# Shaping a nanobody against a Bacillales fibronectin/fibrinogen-binding protein

The nanobody covers a patch of helices and adjoining loops on a fibronectin/fibrinogen-binding protein from Bacillales, where tyrosines lie among charged, polar and aliphatic side chains.

Target: MMRVANVNAFKQRANDLVRFVQQQLHKYQNKLAKLIEEYEQSKNKDTEQLYGELITANIYRIKQGDKEVTALNYYTNEEVVIPLNPTKSPSANAQYYYKQYNRMKTRERELQHQIQLTKDNIDYFSNNRTTITSYFCP

Starting nanobody: QVQLVESGGGLVQPGRSLRLSCAASGYTLSDNSVAWYRQAPGKQRELVASIFRGDTTAYADSVKGRFTISRDNGKNTVYLQMNSLKPEDTAVYYCNVLVDDYWGQGTQVTVSS

A model of the two together, with the target as the first chain:
Amino acid sequence: MMRVANVNAFKQRANDLVRFVQQQLHKYQNKLAKLIEEYEQSKNKDTEQLYGELITANIYRIKQGDKEVTALNYYTNEEVVIPLNPTKSPSANAQYYYKQYNRMKTRERELQHQIQLTKDNIDYFSNNRTTITSYFCP
Amino acid sequence: QVQLVESGGGLVQPGRSLRLSCAASGYTLSDNSVAWYRQAPGKQRELVASIFRGDTTAYADSVKGRFTISRDNGKNTVYLQMNSLKPEDTAVYYCNVLVDDYWGQGTQVTVSS
Repeated sequence: MMRVANVNAFKQRANDLVRFVQQQLHKYQNKLAKLIEEYEQSKNKDTEQLYGELITANIYRIKQGDKEVTALNYYTNEEVVIPLNPTKSPSANAQYYYKQYNRMKTRERELQHQIQLTKDNIDYFSNNRTTITSYFCP
Repeated sequence: QVQLVESGGGLVQPGRSLRLSCAASGYTLSDNSVAWYRQAPGKQRELVASIFRGDTTAYADSVKGRFTISRDNGKNTVYLQMNSLKPEDTAVYYCNVLVDDYWGQGTQVTVSS
């Protein structure tokens, strides 16, 4: 009796496995793209640190109720306009920016770790796809 | 284990000078903004002087021209040179890292005749 049915069933299971591996690869590749985007945005943390420092340097001329302060960026010698929450004291506004900086710094470190783990998963599934494809696509 | 240790406080007569030191361990001060605060009994803690990452400085109006903040990167230390001291300068002086909110235990400065 012919073994054509067993060969076709074997090929179908291999195609299903390739499809599963490709789905996992797309999942992790999409995750990596989002992690990299978030990581690039976390580099904006330096602006938060600067704003906290400039509020502190100018604290004697800021009062509660101010919606912004214009201060000299001492790194570039250019003026910047720093948003303030008018319901908060000047010191609380500075602390808000320091807290944002610290949150972004911690998140940046976490993202670096997650990016590496995601790259490792991509490598794992890429190797599995290559092995399966090489076996069934001579 | 960040530690900030203030030193150099003491009892001095009006018109004299003191130099406060803030030495850090487990933390690099040269890449960071550091401030000196002071708190007199019964009063709120107030900003006295700040030195920022680019060595730009800022001072409270009450100490401008008399106090100078500086740092020695080789010793990982920030200083507050206090000249022409007045009784109103009597307080506990604290070193603070602005961004990470680290504080020392403080050093007492008493200006009295």

Every structure and binding outcome here comes from computation, with nothing measured. Numbering runs sequentially along each chain rather than following an antibody scheme. Each variant is built from and compared with the incumbent, the best design so far, and all replacements are in the binder.

## CDR2 and its base

Arg53→Phe with Thr56→Phe, both in CDR2, leaves predicted binding essentially unchanged. Position 53 gives up its salt bridge to target Glu53 and packing on target Gln49, while both new rings rest against target Tyr75. Added packing may offset the lost charge pair. The starting design stays.

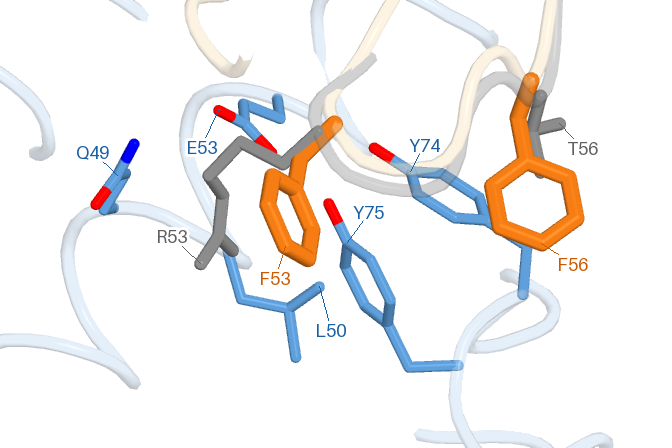
Arg53→Phe and Thr56→Phe near target Glu53, Tyr74 and Tyr75, with old side chains gray, new ones orange and target residues blue. The close-ups each come from a single predicted structure, whose polar contacts are dashed; a bond that most other predictions lack is treated as absent in the text.

Ser50→Gly, at the base of CDR2, sharply reduces predicted binding. The serine only grazes target Thr56, yet without it the nanobody has no reliable placement. Glycine may make the loop too flexible.

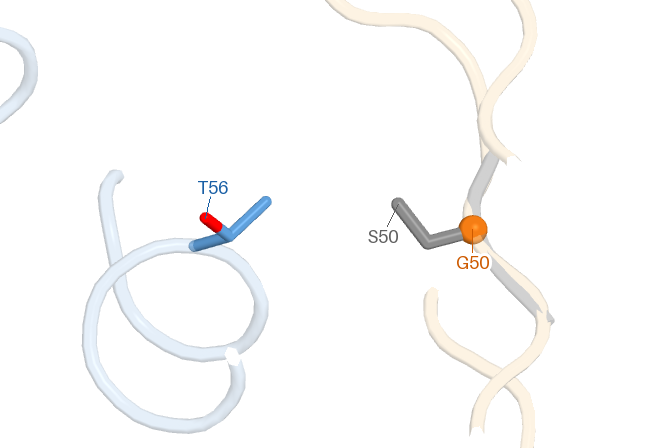
Ser50→Gly overlaid on the earlier pose, beside target Thr56.

## CDR1, CDR3 and the helices

Asn32→Val in CDR1 with Val99→Glu in CDR3 improves predicted binding. Neither residue at 32 makes a lasting target contact. Glu99 keeps valine's packing on target Gln49, Tyr98 and Tyr101 and adds a hydrogen bond to that glutamine, whose amide suits a carboxylate. Backbone hydrogen bonds to target Asn102 and Tyr75 disappear. The new bond may help, though neither replacement is tested alone. Both enter the incumbent.

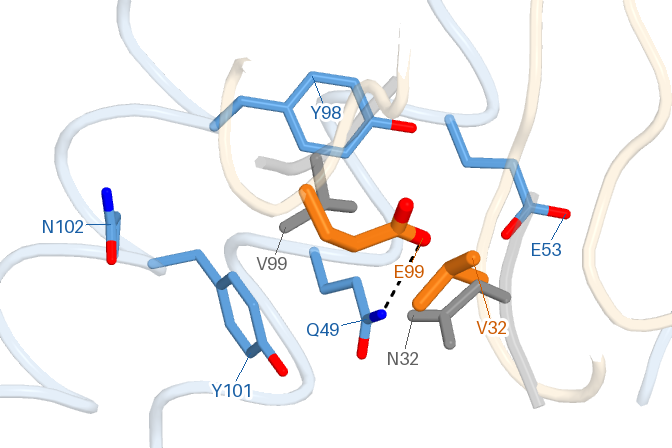
Val99→Glu and Asn32→Val with target Gln49, Tyr98 and Tyr101.

## CDR2 between helix and loop

Pairing Phe52→Leu with Arg53→Asn greatly reduces predicted binding. In the incumbent, Phe52 lies against target Glu53, Thr56 and Ala57, while Arg53 bonds to target Gln49 and Glu53. The variant cannot be placed with confidence, perhaps because smaller, neutral side chains supply neither the broad ring nor the charge pair.

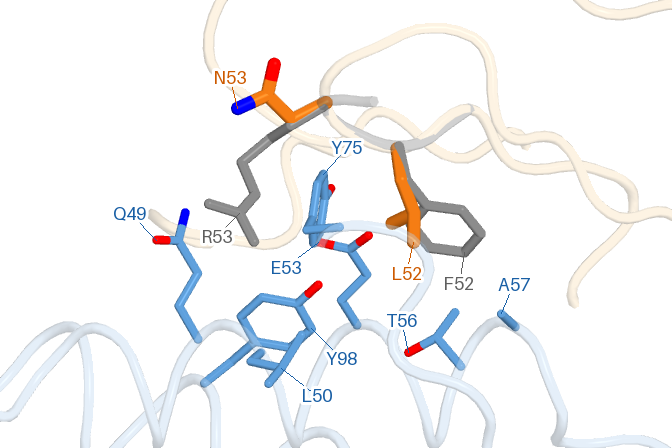
Phe52→Leu and Arg53→Asn overlaid on the earlier pose, near target Gln49, Glu53 and Ala57.

Ser50→Gly, repeated on the current incumbent, again cuts predicted binding steeply. The light touch on target Thr56 vanishes, although binder Leu47 now packs there and binder Arg53 regains its backbone bond to target Tyr75. These contacts do not explain the drop.

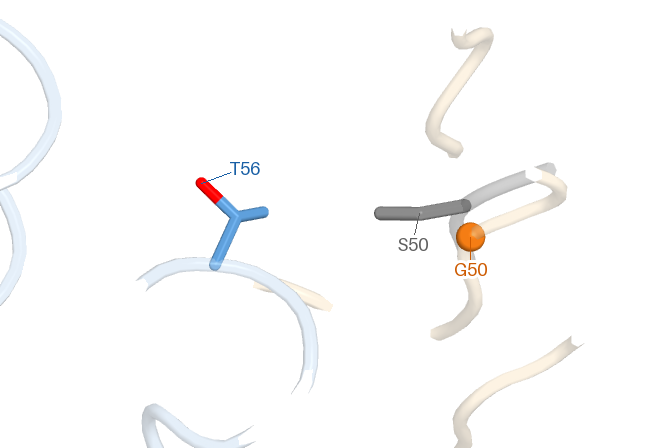
Ser50→Gly beside target Thr56.

With Ser50→Val, predicted binding is also greatly reduced. Serine's marginal contact gives way to an uncertain pose. Since both glycine and valine fare poorly, the small hydroxyl side chain may support the binder's local structure.

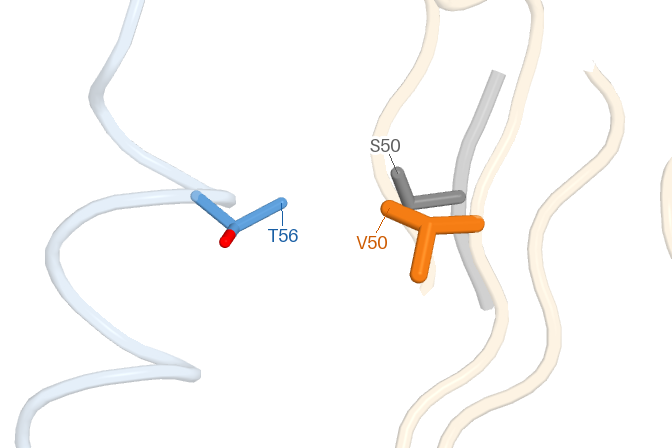
Ser50→Val beside target Thr56.

Arg53→His plus Gly54→Glu reduces predicted binding. Histidine still packs against target Gln49, but loses the hydrogen bond there and offers target Glu53 a hydrogen bond in place of a salt bridge. Binder Glu54 meets target Tyr75 more fully than glycine does. A more negative loop may be a poor match for the target glutamate.

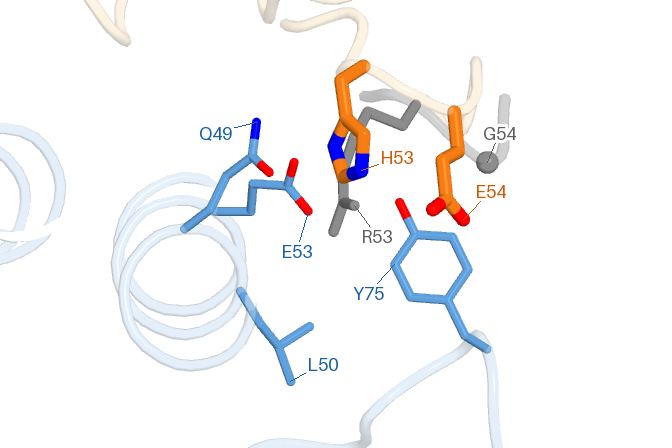
Arg53→His and Gly54→Glu with target Gln49, Glu53 and Tyr75.

Thr56→Tyr alone improves predicted binding and joins the incumbent. Both side chains contact target Tyr74, but a ring plausibly offers it a broader surface. The benefit could also be indirect: binder Asp31 gains a backbone hydrogen bond to target Gln49, and binder Ser33 gains packing and a hydrogen bond with target Tyr98.

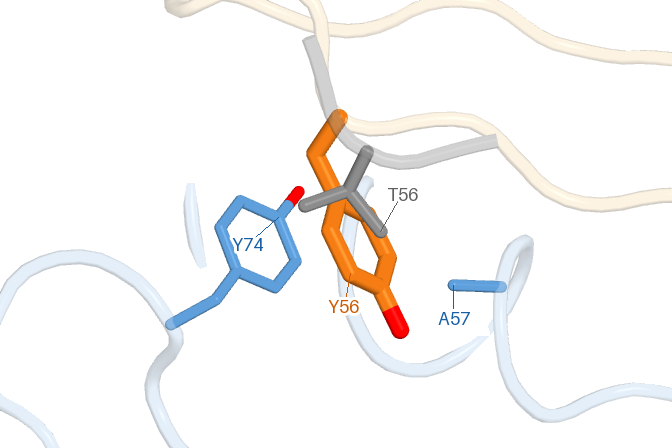
Thr56→Tyr near target Ala57 and Tyr74.

## Polar contacts along the helices

Predicted binding is reduced by Ser33→Asn in CDR1 with Asp100→Gln in CDR3. Asn33 keeps the hydrogen bond to target Tyr98 but shifts its packing to target Glu53, bonding there too. Gln100 trades a salt bridge with target Lys105 for a hydrogen bond to target Asn102, and binder Asp31 loses its backbone bond. Either replacement could be responsible.

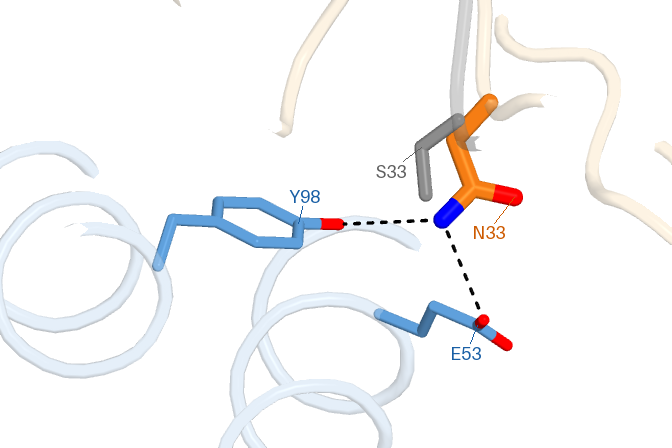
Ser33→Asn with target Glu53 and Tyr98.

Ser50→Leu with Glu99→Thr brings a large reduction in predicted binding. Leucine reaches target Ala57. Threonine preserves its position's packing but exchanges the hydrogen bond to target Gln49 for a backbone bond to target Asn102, while binder Ser33 leaves target Tyr98. Earlier results make losing Ser50 a suspect, although this pair cannot establish that.

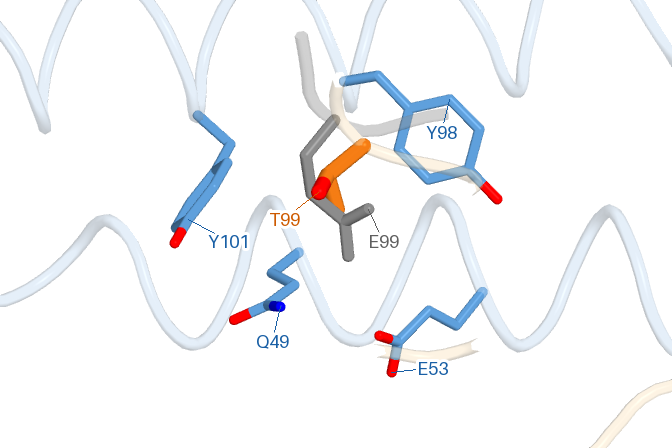
Glu99→Thr among target Gln49, Glu53, Tyr98 and Tyr101.

## The CDR2 face and neighbouring CDR1

Tyr56→Leu and Ala58→Pro together strongly reduce predicted binding. The positions still touch target Tyr74 and Ala57, respectively, but binder Arg53 loses its hold on target Tyr75, as does binder Asp31 on target Gln49. Removing the ring or constraining the backbone with proline may shift the loop.

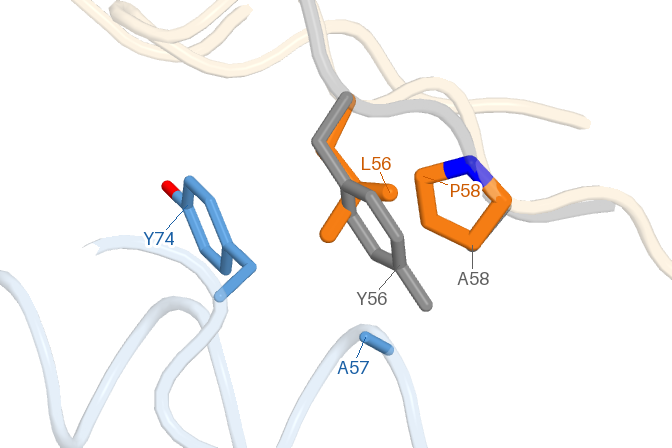
Tyr56→Leu and Ala58→Pro beside target Ala57 and Tyr74.

Asp31→Trp with Phe52→Leu leaves predicted binding much reduced. Tryptophan merely brushes target Gln49, where aspartate makes a backbone bond. Leucine retains contact with target Glu53 and Tyr74 but misses target Thr56 and Ala57, suggesting that phenylalanine covers this helix better.

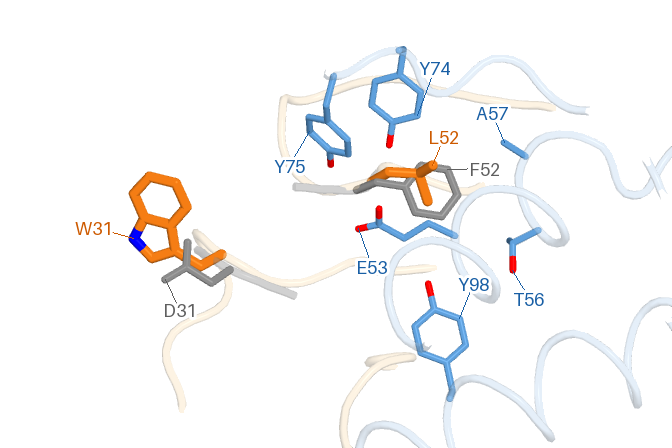
Phe52→Leu and Asp31→Trp with target Glu53, Thr56, Ala57 and Tyr74.

Under Arg53→Lys and Ala58→Asp, predicted binding falls heavily. No dependable pose emerges, so explanations are tentative. Lysine keeps the charge but may not reproduce arginine's bonds to both target Gln49 and Glu53, and aspartate puts a charge where alanine meets the nonpolar target Ala57.

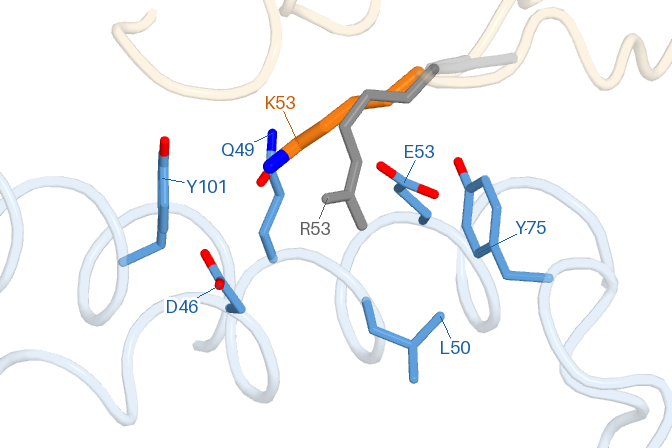
Arg53→Lys overlaid on the earlier pose, near target Gln49, Glu53 and Tyr75.

Ser33→Ile with Gly54→Leu severely reduces predicted binding, and the nanobody's position becomes uncertain. Isoleucine lacks serine's hydroxyl, a likely partner for target Tyr98, while leucine adds bulk where glycine skims target Tyr75. Their effects cannot be separated.

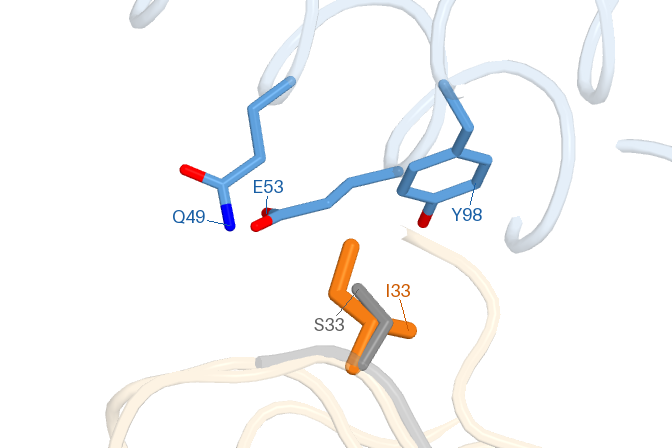
Ser33→Ile overlaid on the earlier pose, near target Gln49, Glu53 and Tyr98.

Gly54→Arg with Tyr56→Trp improves predicted binding, and both are kept. Arginine rests on target Tyr75. Tryptophan extends beyond target Tyr74 to target Leu54, Ala57 and Tyr75, also hydrogen-bonding to the last. This wider coverage apparently outweighs losses elsewhere, including binder Asp100's salt bridge to target Lys105.

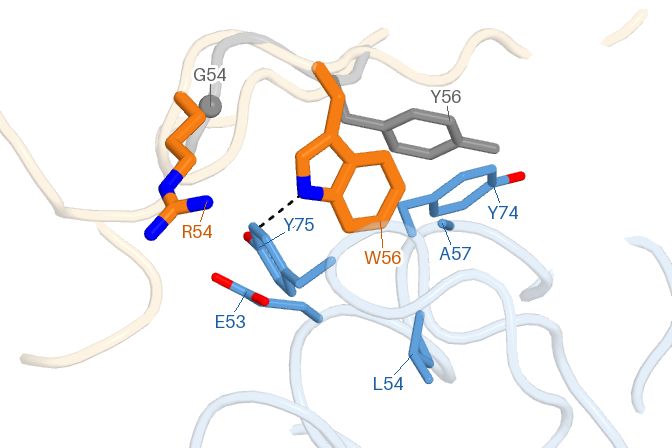
Tyr56→Trp and Gly54→Arg with target Leu54, Ala57, Tyr74 and Tyr75.

## The whole interface

That variant is the best overall, carrying Asn32→Val, Gly54→Arg, Thr56→Trp and Val99→Glu relative to the start. Its predicted binding is greatly improved over the starting design, with moderate confidence in the modelled interface.

Final nanobody: QVQLVESGGGLVQPGRSLRLSCAASGYTLSDVSVAWYRQAPGKQRELVASIFRRDWTAYADSVKGRFTISRDNGKNTVYLQMNSLKPEDTAVYYCNVLEDDYWGQGTQVTVSS

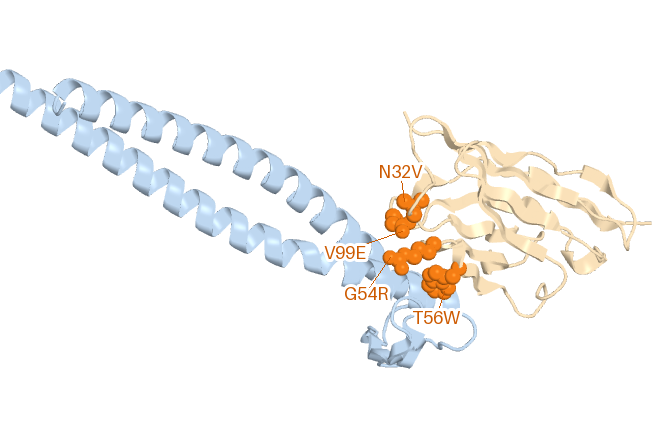
The final complex, with the target pale blue, the binder pale orange and side chains that differ from the start as orange spheres.

The predictions favor an interface centred on CDR2. Binder position 56 suits a large aromatic against the target's Tyr74–Tyr75 loop, best seen as tryptophan alongside binder Arg54. Binder Phe52 covers the adjacent helix, and binder Arg53 links target Gln49 and Glu53, although neither is replaced in isolation. Beyond CDR2, the favored design uses polar Ser33 against target Tyr98 and Glu99 to combine packing on target tyrosines with a hydrogen bond to target Gln49.

The predictions most clearly discourage replacing binder Ser50, despite its slight contact. On the weaker evidence of paired replacements, they also disfavor leucine at binder positions 52 or 56, larger residues at 33, asparagine, histidine or lysine at 53, and proline or aspartate in place of Ala58.